Our target is the UPF0145 protein BMA10247_0715 from Burkholderia mallei: MADPQLITTAFDIPGYRIERSLGVARGIVVRSRSIVGTFGASIQTLFGGNISLYTSLCERARQDAYERMIDEARRMGGNAIVGMRYDATEIASGVTEVLCYGTAVQAVRAG

We start from a minibinder of 93 residues: SKEFRISLLEKILKFILKMKKDNAYEVEPLFDFLDENKDVADVLLKIIGKSKDEFIKEMYKEAKKPYFPQVFKFEMEVIAENIPKSIKQIKNQ

Computed backbone of the complex, before any changes:
């Protein structure tokens, strides 16, 4: 789908012209700090301190949300994403939504 | 001890890989695993600070929530990715 050069936090892409704005593409991953998270953390105690479960979960959640955003943009007919952002919101006690979103566009090389 | 920690981690990894193979990220297989592996259960429940009955009750409560399958699967998969790395590091200490 999108070349990494065609996904940006900026609102334009150097060397390209935006022909159509297709709307917001977004990817969402839900995390919980409930007993499920506590169970996972208990296993981390066995790791010996060199591997952080929380860091790995954060990295994985961001990557999954990013990939879901790209898939949605592709289904919308987009070849690029501008204005990309990450956000994290507590949606219930101990439950966090990790959101990746941006504007799906059709961009063509200028020139 | 190193050997004991590795044995617990290997049992946990085997369990998670079974859930992955069966595509069955549910609480009942977890409870069966803890029943079958009391050494794992004793260590983890002590760290969690809850009795087995209390843990089961809370897990069932979470299992009713619509986001539970996604959260449980995600947590288990990340753990499974890290266990082989942890075992390698423990052996090299």

Let's look at the site. Much of it is a greasy helical stretch of the target, with I35, V36, F39, I43, L46 and F47 on display. Nearby, the target offers L53 and L57, the charged R60 and D64, and strand residues such as V30 and V95. The binder meets this surface with side chains from five helices, and its fifth helix reaches across the site.

Each round makes a mutation in the baseline, the best design so far. All structures and binding effects here are computed rather than measured, so they may be mistaken.

## Round 1: S86T

We begin with S86T, which is classed as neutral for predicted affinity. In the binder's fifth helix, S86 rests against the target's F47 and hydrogen-bonds to its backbone. Threonine adds a methyl group and still touches F47, but the bond is gone. That may mean the bond is worth little, although small contact shifts elsewhere blur the comparison. We keep the starting design.

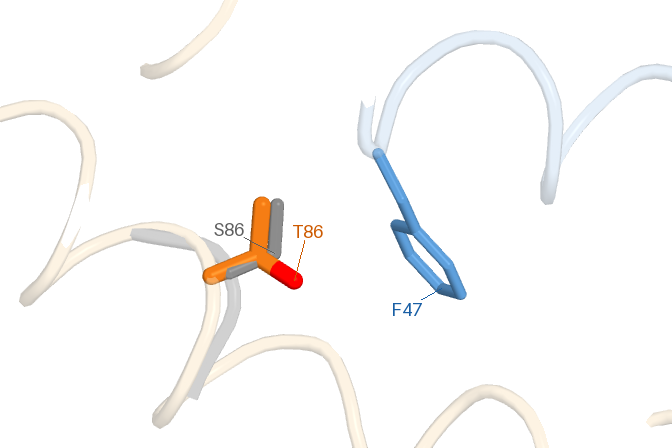
S86T beside target F47, with the old binder laid onto the new pose, the old side chain in gray, the new one in orange and the target in blue. Only one of the repeated predictions is pictured each time, with dashes for its possible hydrogen bonds; the discussion ignores those that don't recur across predictions.

## Round 2: S86L

With S86L, predicted binding deteriorates versus the baseline. Serine sits against the target's F47, but the leucine variant cannot be placed reliably on the target, so we have no new contacts to read. Leucine is much larger, and crowding is a reasonable guess. We set it aside.

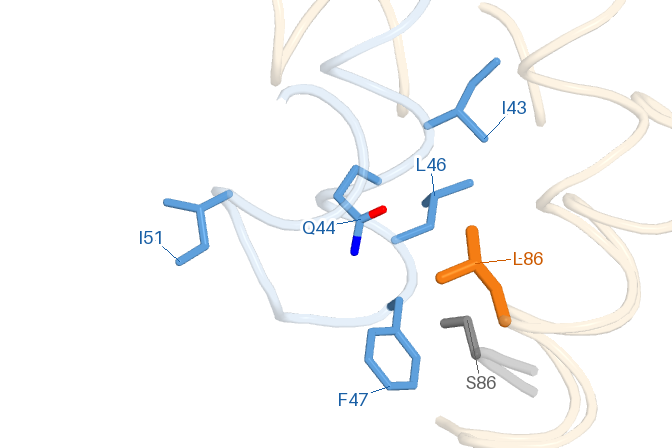
S86L among target residues I43, Q44, L46, F47 and I51.

## Round 3: Q89Y

On the matter of Q89Y, modelled binding is essentially unaffected. Near the end of the binder's fifth helix, Q89 touches N50 in a target loop, whereas tyrosine lies against that loop's G48 and G49. Glycines offer a ring little besides backbone, so this looks like one modest contact traded for another. Glutamine stays.

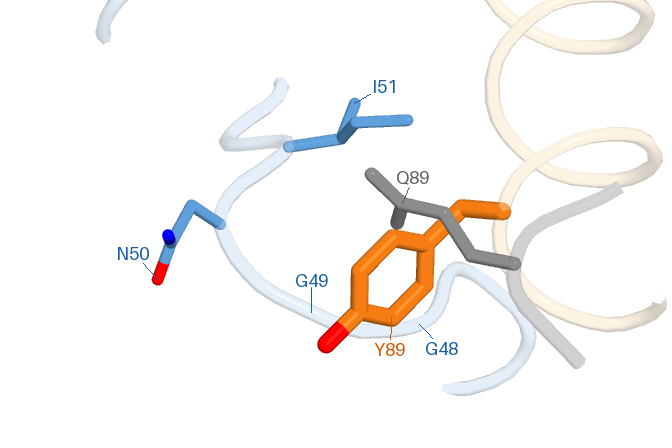
Q89Y next to target residues G48, G49, N50 and I51.

## Round 4: S86A

The S86A variant is a keeper, predicted to bind the target slightly better. Alanine gives up serine's hydrogen bond to the backbone of the target's F47 while staying in contact with that residue.

Now we can compare the substitutions here: alanine helps a little, threonine ties and leucine hurts. The likely reading is that this spot suits a small side chain and has no need of a hydroxyl. Alanine also favors helices, which may contribute. A86 enters the baseline.

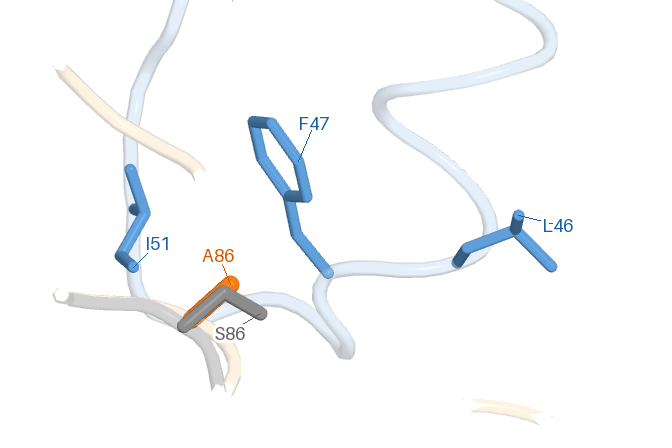
S86A with target residues L46, F47 and I51.

## Round 5: N82L

Against the baseline, N82L wins on predicted binding. We are one helical turn back from the binder's A86, where asparagine touches the target's F47 and I51 and hydrogen-bonds to its S56. Leucine cannot make that bond, but it touches all of those residues and reaches the target's L53 as well.

These surroundings are mostly hydrophobic, and asparagine is both strongly polar and a poor helix former. Removing it may matter as much as adding leucine. We carry L82 forward alongside A86.

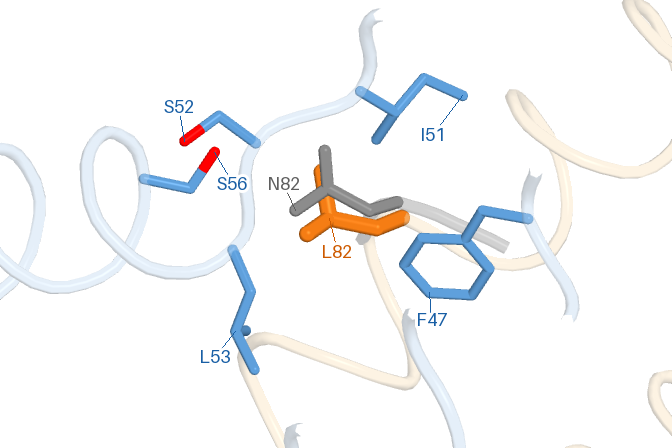
N82L with target residues F47, I51, S52, L53 and S56.

## Round 6: M59I

The mutation M59I falls in the neutral class for computed affinity. From the binder's fourth helix, methionine lies against the target's I35 and V36. The shorter, branched isoleucine keeps I35 and exchanges V36 for T38. Other contacts come and go across the binder's first three helices, and the changes appear to cancel. We stay with methionine.

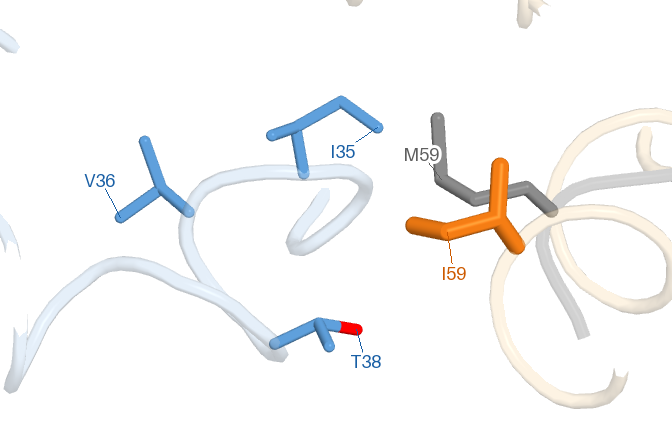
M59I beside target residues I35, V36 and T38.

## Round 7: R5V

With R5V, binding is expected to weaken relative to the baseline. R5, in the binder's first helix, hydrogen-bonds to the backbone of the target's L46 and F47. Valine has no side-chain donor and simply leans on L46. Farther away, the binder's F74 and E75 both lose touch with the target's L57.

It is tempting to blame the missing hydrogen bonds, but this mutation also puts a residue that branches close to the backbone into a helix, where it tends to fit poorly. This round alone cannot separate those effects. Arginine remains.

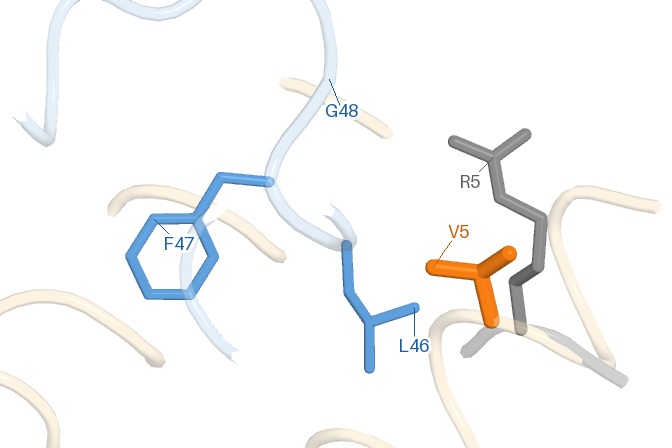
R5V near target residues L46, F47 and G48.

## Round 8: F68W

When it comes to F68W, predicted binding suffers. Phenylalanine, early in the binder's fifth helix, touches the target's V36, and so does tryptophan. The differences lie around it: the binder's Y67 picks up the target's I91 and A92, while the binder's F74 and E75 lose the target's R60 and L57, respectively. Perhaps the larger ring shifts how the helix sits, though its own contact doesn't explain the loss. We keep phenylalanine.

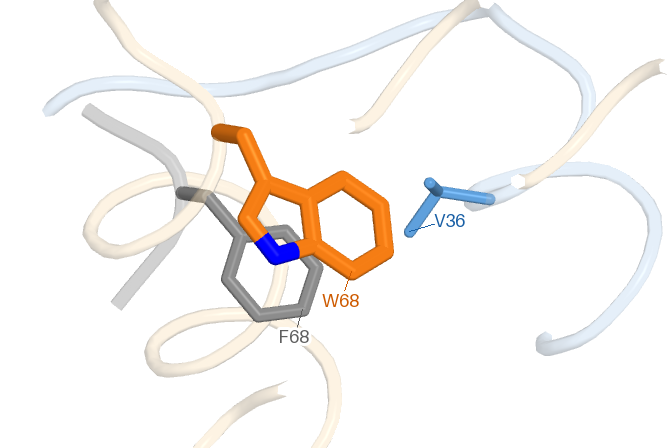
F68W against the target's V36.

## Round 9: L82T

The L82T variant brings no real gain or loss in modelled binding. The binder's L82 touches the target's F47, I51, L53 and S56, and threonine retains only F47.

You might expect that to cost something. New contacts elsewhere, such as binder F72 with target V36, may compensate. It may also be that the earlier gain owed more to losing asparagine than to leucine's reach. Leucine stays in the baseline.

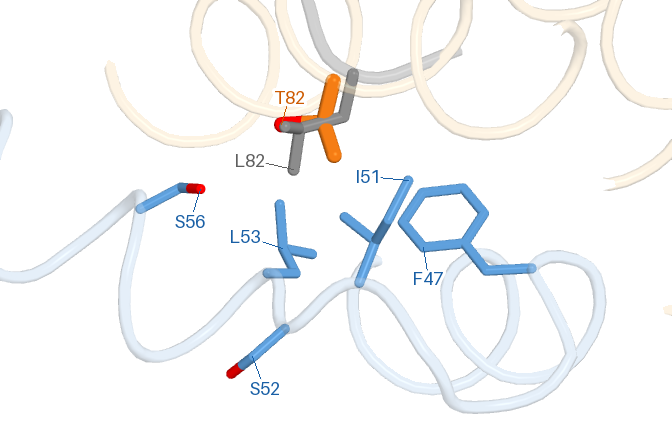
L82T with target residues F47, I51, S52, L53 and S56.

## Round 10: E75Y

Set against the baseline, E75Y is predicted to tie. In the middle of the binder's fifth helix, glutamate lies against the target's V36 and L57. Tyrosine keeps both, adds the target's S32 and G37, and hydrogen-bonds to the S32 backbone. Meanwhile, a few contacts elsewhere slip, including binder Y67 with target V95. A side chain can touch more of the target without improving the whole design, and we retain glutamate.

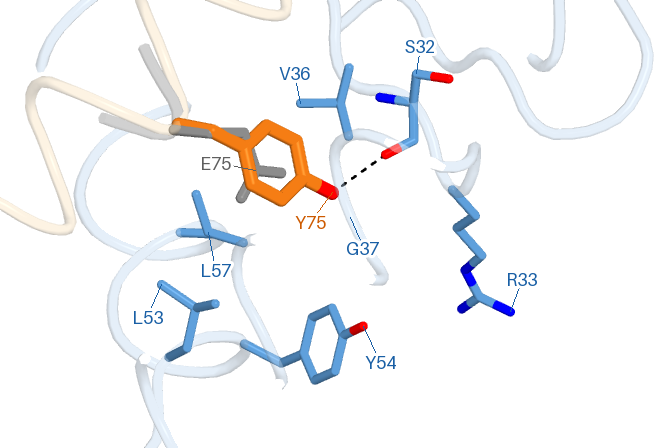
E75Y among target residues including S32, V36, G37 and L57.

## Round 11: E75L

For E75L, the computed verdict is reduced affinity. Leucine preserves glutamate's contacts with the target's V36 and L57 and adds G40, so packing alone doesn't account for the result. Notice that glutamate and tyrosine both have a polar tip, which leucine lacks. This position may prefer a side chain that packs along its length and ends in a polar group. The baseline is unchanged.

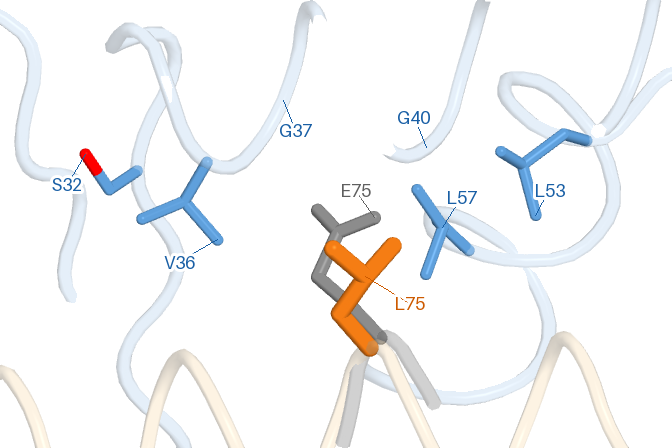
E75L among target residues including V36, G40, L53 and L57.

## Round 12: E77D

With E77D, predicted binding holds steady versus the baseline. E77, in the binder's fifth helix, forms a salt bridge with the target's R60. Aspartate has the same charge but is one carbon shorter, and it only grazes that arginine. The bridge seems to contribute little, as is common when water competes for the charges. We leave glutamate in place.

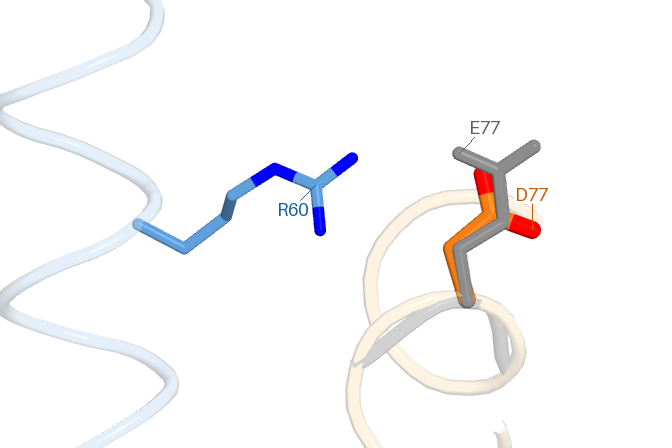
E77D beside the target's R60.

## Round 13: R5W

As for R5W, computed binding is about the same. Tryptophan gives up arginine's hydrogen bonds to the backbone of the target's L46 and F47 and rests against L46. Valine makes that same exchange and fares worse, so the lost bonds alone are unlikely to explain its result. The broad ring may offer better packing, or sit more easily in the binder's first helix. We keep arginine.

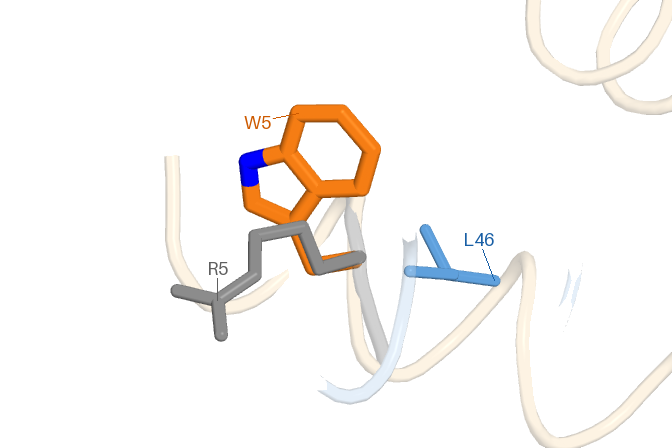
R5W beside target L46, with the old binder laid onto the new pose.

## Round 14: R5N

The R5N variant is expected to bind neither better nor worse. Asparagine loses arginine's bonds to the target backbone and hardly reaches L46. Elsewhere, a salt bridge appears between the binder's E75 and the target's R31, which could offset the loss. Still, with such different residues tying at position 5, its direct contacts look dispensable, and the earlier penalty seems particular to valine. Again, arginine stays.

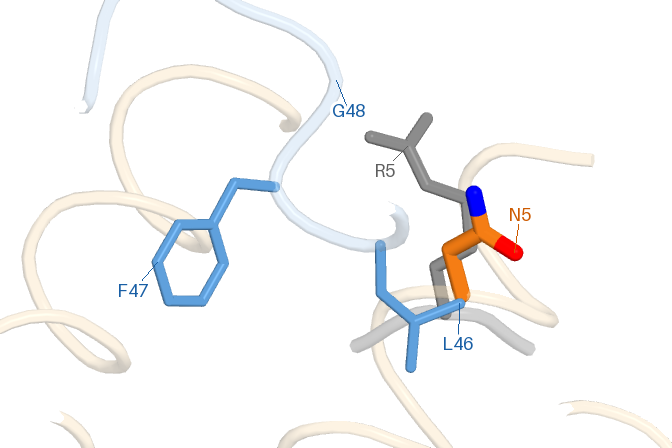
R5N near target residues L46, F47 and G48.

## Round 15: F55W

Compared with the baseline, F55W likely draws level on modelled binding. In the binder's fourth helix, phenylalanine touches the target's I35 and F39. Tryptophan keeps F39, lets go of I35 and hydrogen-bonds to the target's T38, which its ring nitrogen makes possible. Some hydrophobic packing appears to be traded evenly for a polar contact, amid other shifts nearby. We stay with phenylalanine.

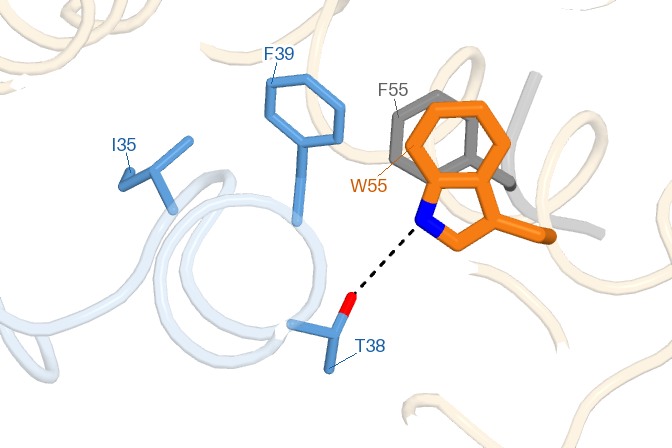
F55W with target residues I35, T38 and F39.

## Round 16: F74Q

The mutation F74Q is classed as enhancing predicted affinity. From the binder's fifth helix, phenylalanine touches the target's R31, L57, R60 and A61. Glutamine keeps only R60 from that set and forms a hydrogen bond with the target's D64.

Why might less packing help? With its arginines and aspartate, this part of the target is highly charged, and an amide that can donate a hydrogen bond plausibly suits it better than a greasy ring. Q74 joins the baseline.

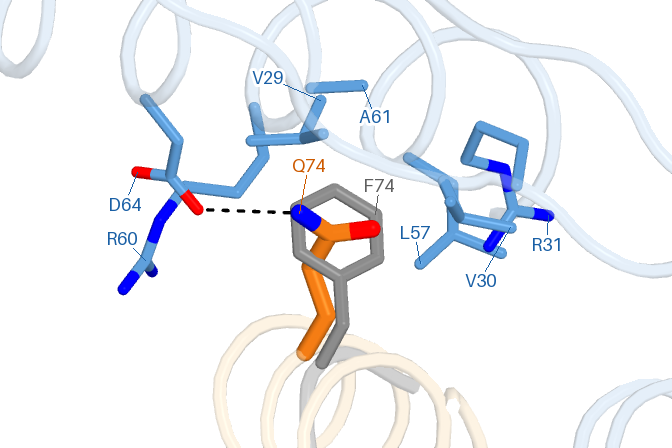
F74Q among target residues including R31, L57, R60, A61 and D64.

## Round 17: K46G

With K46G, expected binding stays level with the baseline. This position is in the binder's third helix, and neither lysine nor glycine makes lasting contact with the target, which probably explains the tie. Glycine generally destabilizes helices, but no clear cost shows here. We keep lysine.

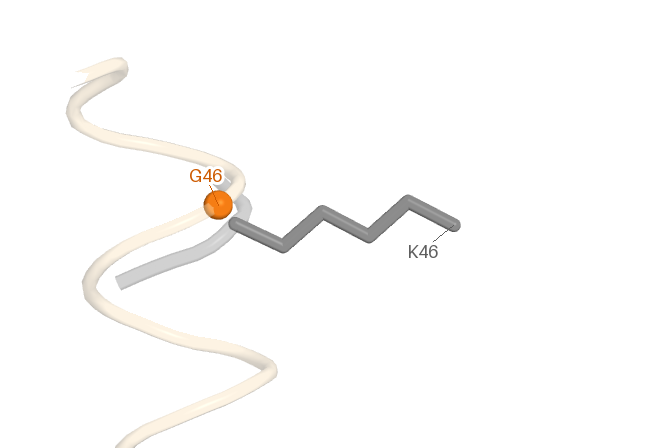
K46G, with no target residue close enough to be drawn.

## What this target wants from a binder

The best design overall carries S86A, N82L and F74Q: SKEFRISLLEKILKFILKMKKDNAYEVEPLFDFLDENKDVADVLLKIIGKSKDEFIKEMYKEAKKPYFPQVFKQEMEVIAELIPKAIKQIKNQ

It is predicted to bind far better than the starting design, with moderate confidence in the modelled interface.

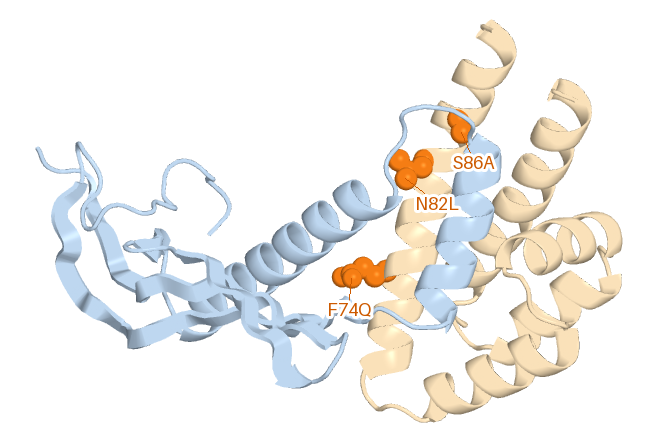
The whole final complex, with the target in pale blue, the binder in pale orange and the mutated side chains Q74, L82 and A86 as orange spheres.

So what do the predictions favor? The foundation is hydrophobic cover for the target's greasy helical stretch. The binder's L8, L9 and I12 cover the target's I43, L46 and F47. Binder residues L30, L44, I48, F55 and M76 gather around the target's F39, while binder M59, F68 and F72 meet its V36. Most of these positions are never mutated here, so their importance is inferred from their contacts.

The gains all come from the binder's fifth helix. The predictions favor a small residue at 86, with alanine slightly ahead, against the target's F47. At 82 they prefer leucine to asparagine, although threonine does about as well as leucine. At 74 they favor glutamine, a polar side chain that reaches the target's D64. At 75, glutamate and tyrosine both serve, suggesting a preference for a polar tip.

They argue against leucine at binder positions 86 and 75, tryptophan at 68 and valine at 5. They also give little reward for simply adding contacts or hydrogen bonds. What they favor is a match to the local surface: nonpolar side chains of suitable size around the target's F39 and F47, and polar ones facing its R60 and D64.